Side-chain requirements of a nanobody against regulator of ribonuclease activity B

The target, regulator of ribonuclease activity B from Humibacillus xanthopallidus, is modelled with the sequence: MDAEHLLVFPDREAAELVAEQLEAAGLEGVRVVREALAGEDDSEAHEWAVHVRTPDEPAYAVEFLAIAERHDGWYDPHPHG

The starting nanobody has the sequence: QVQLQESGGGLVQAGGSLRLSCAASGGTSSIFAMAWFRQAPGKAREFAAGIDWSDGSTDYEDSVKGRFTISRDNAKNTMYLQMNSLKPEDTAVYYCAANVFSLEFMMTNPNIKIYWGKGTQVTVSS

This is the structural model for those sequences.
């Protein structure tokens, strides 16, 4: 059973770099999507989302949270909900 | 794509020392763990030493503890292995390894592709 993950970054370079690394590590469903920023305090209208699909194992969430935080991003373990 | 280049291998007498280097390039800001593995003739490749790039914590295979020291230079994206008190059983090809996940995750998750260097030969004569 697969899980879907979302890592969000304010910086396109960070998102593209992370996506490239996840693809090279053999992960599937990796894609970068440009998204409008929803926060009211932010005058910049864009953020960069990395979507990725993995086996449903809790260890991935720990790793993705760490990756997102290292690049000043955030992580959503349930992007559909 | 991350590329790894090892150097520093060679022939050394037992009791001697060598320092291996592994320079990382291409997307290196995503690397969170690096390690040295080694493969002796006729044996499987095995973990020797690893370092978590984010906090510098280290791990060593029991047979090398106290003799090998792993370290890093973040400005150069380079990992080092200082090998002291070398023994003939240390003879192997030493491979640099890296990935985007923690050292523990890299060592325990079979589904993750690890970036590998080409290897550098270390030969310890008695």

The site is largely helical, with target Gln21, Ala24 and Ala25 in one stretch and Ala59, Tyr60, Glu63, Phe64, Ile67 and Arg70 in another. The nanobody meets it mainly through CDR3, while CDR1 reaches target Gln21 and Arg70. Numbering is sequential along each chain and follows no antibody scheme. All structures and binding effects described here are computed, not measured. Each step mutates the best nanobody so far, called the parent, and is compared with it.

The first step changes serine 30 to glycine and valine 100 to isoleucine, and this form is predicted to perform better than the parent. Both original residues rest against target Gln21. In CDR3, the longer Ile100 also reaches the target's hydrophobic Leu22 and Ile67, and both it and Gly30 in CDR1 form backbone hydrogen bonds with target Arg70. Either added packing or glycine's flexibility could help. Both mutations are carried forward.

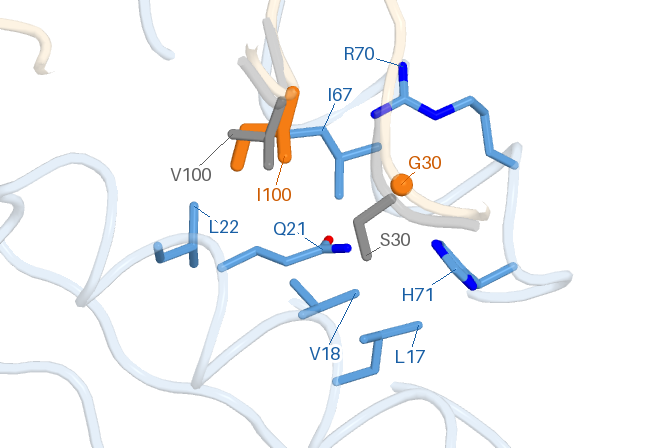
Serine 30 to glycine and valine 100 to isoleucine near target Gln21, Ile67 and Arg70, with old side chains gray, new ones orange and target residues blue. Each close-up shows one of several predicted models, with close polar atoms joined by dashes; only those that persist from model to model count as bonds in the text.

With phenylalanine 32 changed to leucine and phenylalanine 105 to valine, we expect much weaker binding. In the parent, Phe32 lies against target Arg70, and Phe105 covers target Ala59, Tyr60 and Glu63. The variant cannot be placed reliably. Valine may be too small for that helical surface, although the two effects are not separated.

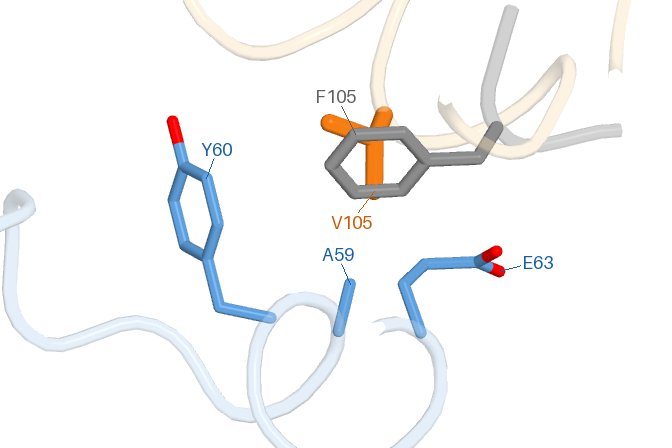
Phenylalanine 105 to valine beside target Ala59, Tyr60 and Glu63.

Mutating asparagine 109 to leucine in CDR3 brings a loss of predicted affinity. Asn109 grazes target Glu57 and Tyr60, whereas leucine keeps no consistent contact. A polar amide may suit this edge of the site better than a hydrocarbon.

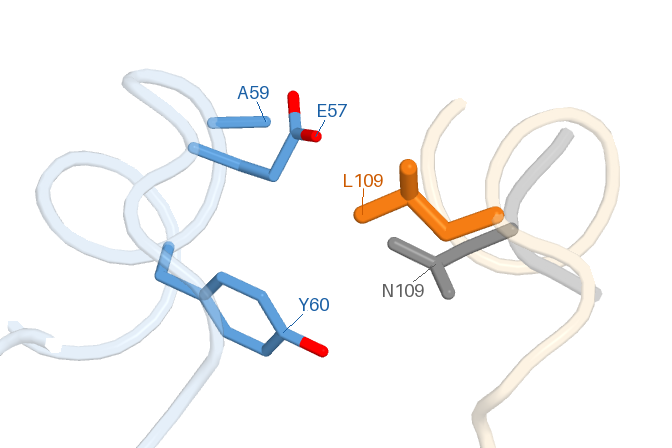
Asparagine 109 to leucine near target Glu57, Ala59 and Tyr60.

The phenylalanine 32 to alanine form is modelled to outperform the parent. Removing the ring leaves only a light touch on target Arg70, but contacts appear elsewhere: the backbone of binder Ser29 hydrogen bonds to target Gln21, binder Asn109 bonds to target Tyr60, and binder Lys113 meets target Gly26. The small side chain may let the loops settle more favorably. Ala32 is retained.

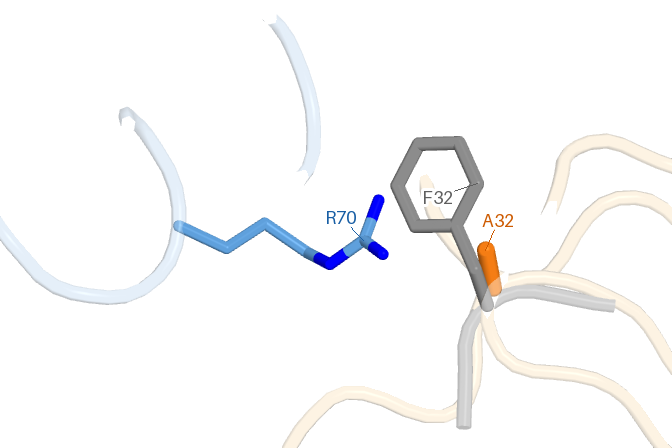
Phenylalanine 32 to alanine beside target Arg70.

For isoleucine 100 to leucine with asparagine 111 to phenylalanine, binding is expected to be far weaker than the parent's. Leu100 keeps isoleucine's partners. Asn111, also in CDR3, brushes target Ala25, Pro55 and Tyr60, while Phe111 brushes only Ala25, and binder Ser29 loses its bond to target Gln21. These modest changes do not readily explain so large a loss.

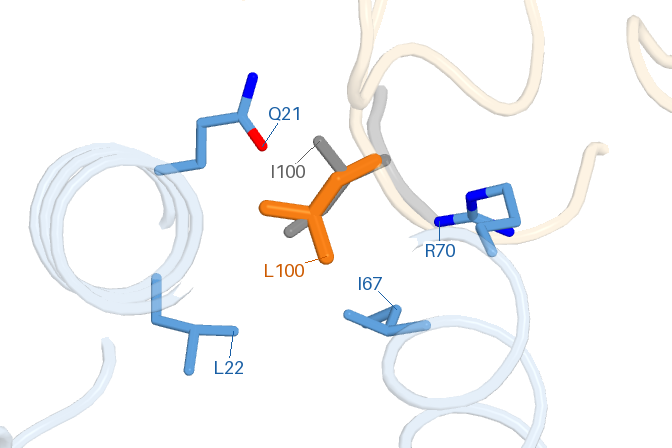
Isoleucine 100 to leucine among target Gln21, Leu22, Ile67 and Arg70.

Changing isoleucine 100 to arginine and isoleucine 112 to threonine causes a large drop in predicted affinity. The parent's Ile100 sits against target Gln21, Leu22 and Ile67, and its Ile112 skims target Ala25, Leu27 and Tyr60. No dependable arrangement emerges for the variant. A positive charge beside hydrophobic residues and target Arg70 is plausibly unfavorable, though the more polar Thr112 may contribute.

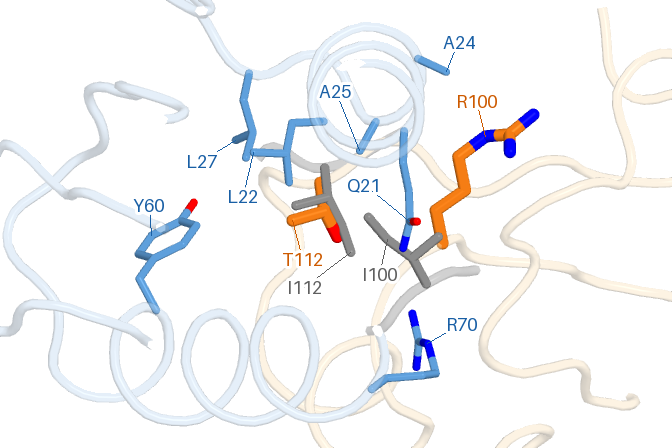
Isoleucine 100 to arginine and isoleucine 112 to threonine, with target Gln21, Leu22, Leu27, Tyr60 and Arg70.

The form combining phenylalanine 101 to leucine with serine 102 to glutamine fares far worse than the parent in the predictions. In the parent's CDR3, Phe101 presses against target Glu63, Phe64 and Ile67, while Ser102 hydrogen bonds to Glu63 through both backbone and side chain. The variant has no well-defined binding mode. Losing the ring or lengthening the polar side chain could each disturb this close fit.

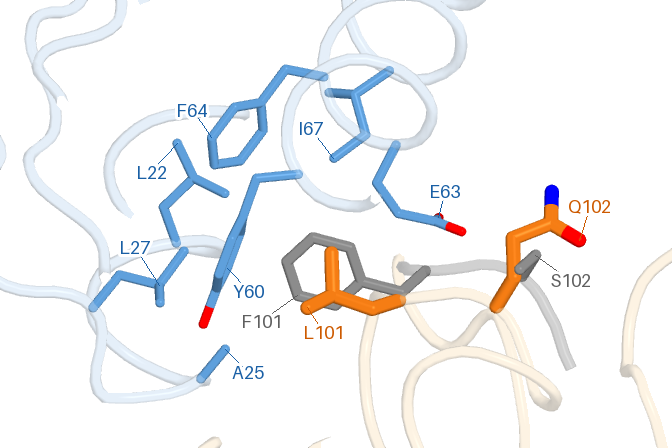
Phenylalanine 101 to leucine and serine 102 to glutamine near target Glu63, Phe64 and Ile67.

When alanine 32 goes to glutamate and lysine 113 to tyrosine, we expect much weaker binding. Binder Ala32 only grazes target Arg70, but Lys113 lies along target Ala25 and Gly26 and shares a backbone-to-backbone hydrogen bond with Ala25. The variant's placement is uncertain. A bulky ring may fit poorly so near the target backbone, but the new charge at 32 could also be responsible.

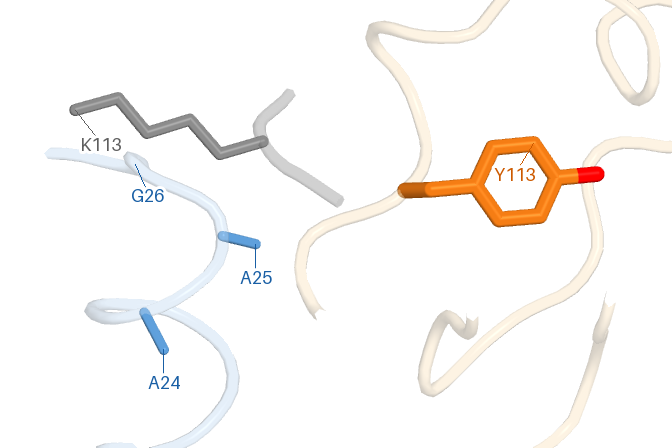
Lysine 113 to tyrosine, overlaid on the parent's pose, beside target Ala24, Ala25 and Gly26.

Mutating asparagine 111 to glutamate yields a gain in predicted affinity. Glu111 keeps faint contact with target Ala25 and Tyr60 and gives up Pro55. Binder Asn109 also loses its bond to target Tyr60, and binder Lys113 its contact with target Gly26, so the contacts do not account for the gain. Glu111 passes into the parent.

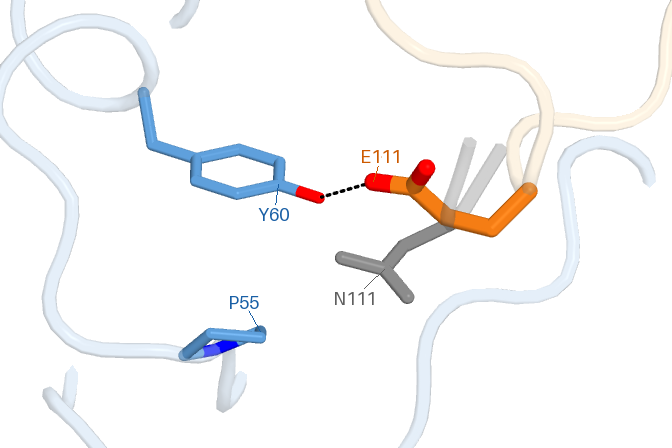
Asparagine 111 to glutamate near target Pro55 and Tyr60.

Returning isoleucine 100 to valine gives a form predicted to perform on a par with the parent. The shorter side chain loses target Ile67 but preserves the contact with Gln21 and the backbone bond to Arg70. The extra reach therefore seems to matter little here, which suggests, without isolating it, a role for Gly30 in the first step. The parent keeps Ile100.

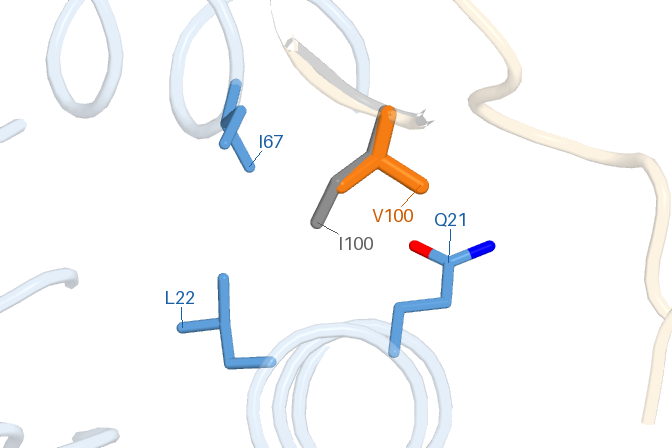
Isoleucine 100 to valine beside target Gln21, Leu22 and Ile67.

For phenylalanine 101 to leucine alone, expected binding is far weaker than the parent's. The ring lies against target Glu63, Phe64 and Ile67, and without it no convincing complex forms. Because leucine is also hydrophobic, the position appears to need phenylalanine's size or flat shape.

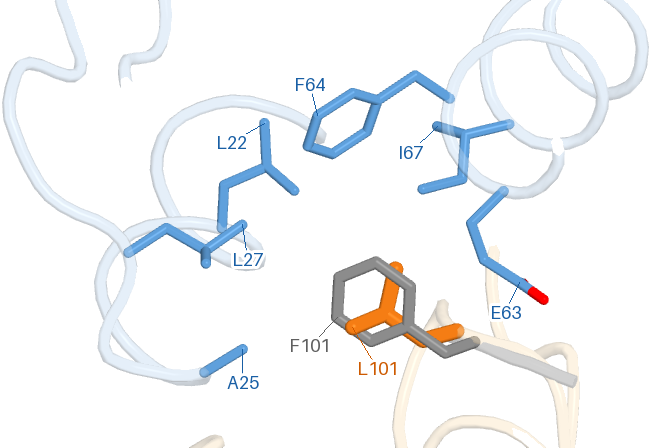
Phenylalanine 101 to leucine among target Leu22, Glu63, Phe64 and Ile67.

Changing serine 102 to asparagine and glutamate 111 to methionine sharply lowers predicted affinity. Asn102 retains serine's hydrogen bonds to target Glu63 and adds packing there, while Met111 trades light contact with target Ala25 and Tyr60 for firmer contact with Pro55. Binder Asn109, Ile112 and Lys113 gain contacts with target Tyr60, Leu27 and Gly26, respectively. This fuller interface leaves the loss unexplained and shows that added contacts need not improve a design.

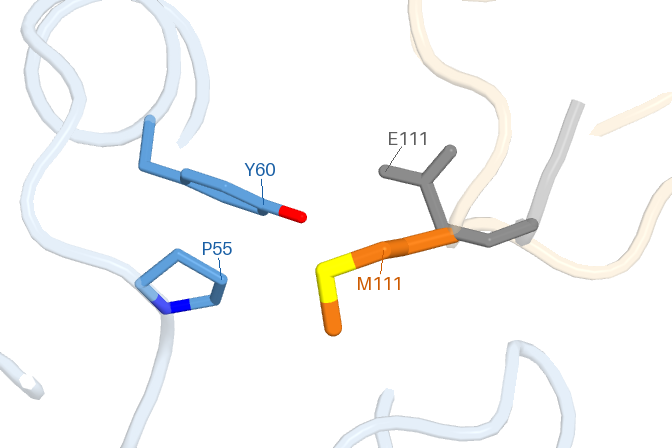
Glutamate 111 to methionine near target Pro55 and Tyr60.

The phenylalanine 101 to histidine form is computed to perform far worse than the parent. The contacts with target Glu63, Phe64 and Ile67 give way to an uncertain placement. Histidine is flat but smaller and more polar, so together with leucine it points to a need for a large, nonpolar ring.

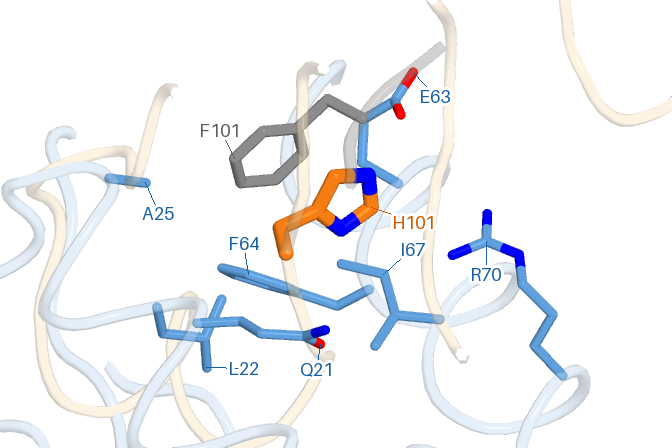
Phenylalanine 101 to histidine, overlaid on the parent's pose, near target Glu63, Phe64 and Ile67.

With asparagine 99 changed to serine and methionine 107 to leucine, we expect stronger binding than the parent's. Neither CDR3 position contacts the target consistently, before or after, but binder Ile112 now rests against target Tyr60. An indirect effect on loop shape is plausible, though it cannot be assigned to either mutation. Both are carried forward.

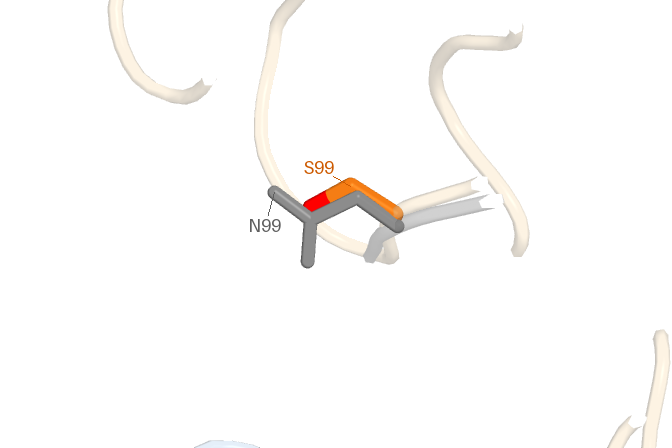
Asparagine 99 to serine, with no target residue close enough to be drawn.

Mutating glycine 30 to tyrosine reduces predicted affinity. The ring reaches target Leu17, Val18, Gln21 and His71, but the backbone bonds from binder positions 30 and 100 to target Arg70 disappear, as does that from binder Ser29 to target Gln21. Binder Ile31 and Tyr115 now bond to Arg70 and Gln21, respectively, and binder Phe101 regains target Phe64. These additions apparently fail to make up for the backbone arrangement that glycine allows.

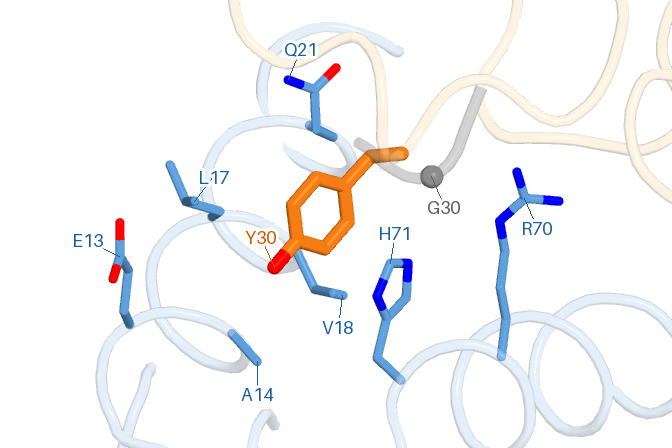
Glycine 30 to tyrosine among target Leu17, Val18, Gln21, Arg70 and His71.

The threonine 108 to serine form performs about as well as the parent in the predictions. Neither residue has a lasting contact with the target, so the lost methyl group seems unimportant. Thr108 stays.

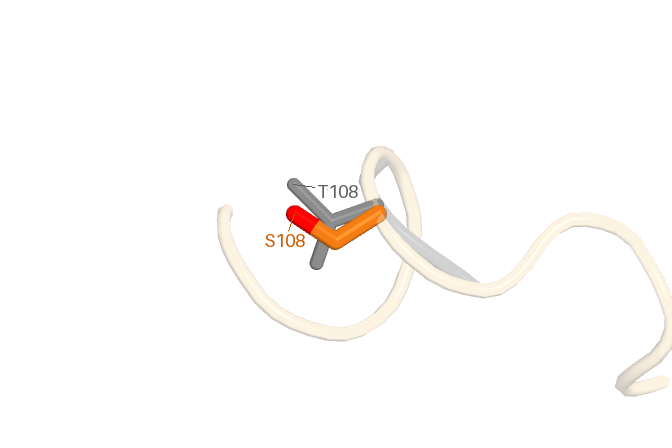
Threonine 108 to serine, with no target residue near enough to appear.

For isoleucine 114 to leucine, we expect binding comparable to the parent's. Neither isomer engages the target steadily. Binder Ile100 picks up target Leu22, and binder Phe101 picks up target Leu27 and Phe64, without evident benefit. The parent is unchanged.

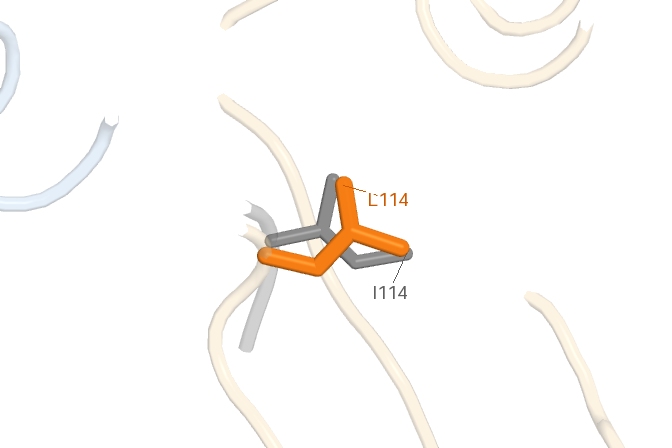
Isoleucine 114 to leucine, with no target residue within drawing distance.

The best design overall carries Gly30, Ala32, Ser99, Ile100, Leu107 and Glu111. It is predicted to bind far better than the starting nanobody, and its interface is modelled with confidence.

Its sequence is: QVQLQESGGGLVQAGGSLRLSCAASGGTSGIAAMAWFRQAPGKAREFAAGIDWSDGSTDYEDSVKGRFTISRDNAKNTMYLQMNSLKPEDTAVYYCAASIFSLEFMLTNPEIKIYWGKGTQVTVSS

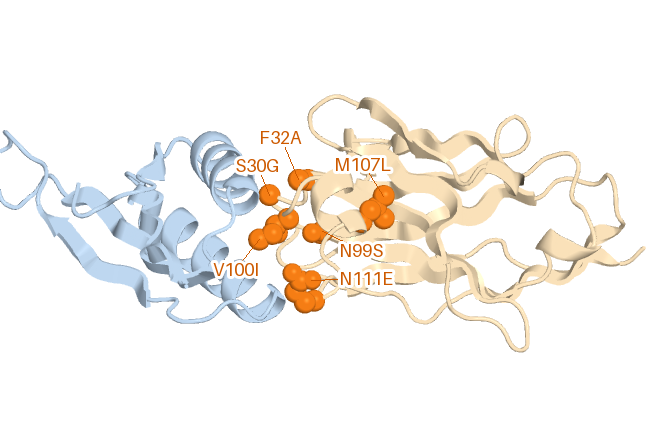
The final complex, with the target pale blue, the binder pale orange and side chains that differ from the start as orange spheres.

The predictions favor a binder that lays hydrophobic CDR3 side chains across the target's helices. Binder Phe101, against target Glu63 and Ile67, is the clearest requirement, since neither leucine nor histidine replaces it. Position 100 accepts the beta-branched isoleucine or valine beside target Gln21. Binder Ser102 supplies a compact hydrogen bond donor for target Glu63, Phe105 a ring for target Ala59 and Tyr60, Ile112 a nonpolar group for target Leu27 and Tyr60, and Lys113 a backbone bond to target Ala25. These seem worth keeping, although each is changed only alongside another mutation. Binder Tyr115, against target Ala24, is untested.

Around this core, the predictions favor small CDR1 residues, Gly30 and Ala32, with the loop's backbone bonding to target Gln21 and Arg70. They also favor polar Asn109 and Glu111 at the binder's rim, and the Ser99 and Leu107 pair away from direct contact. They argue against aromatic bulk at 30 or 32 and leucine at 109 and, less conclusively, against leucine or arginine at 100 and hydrophobic residues at 111.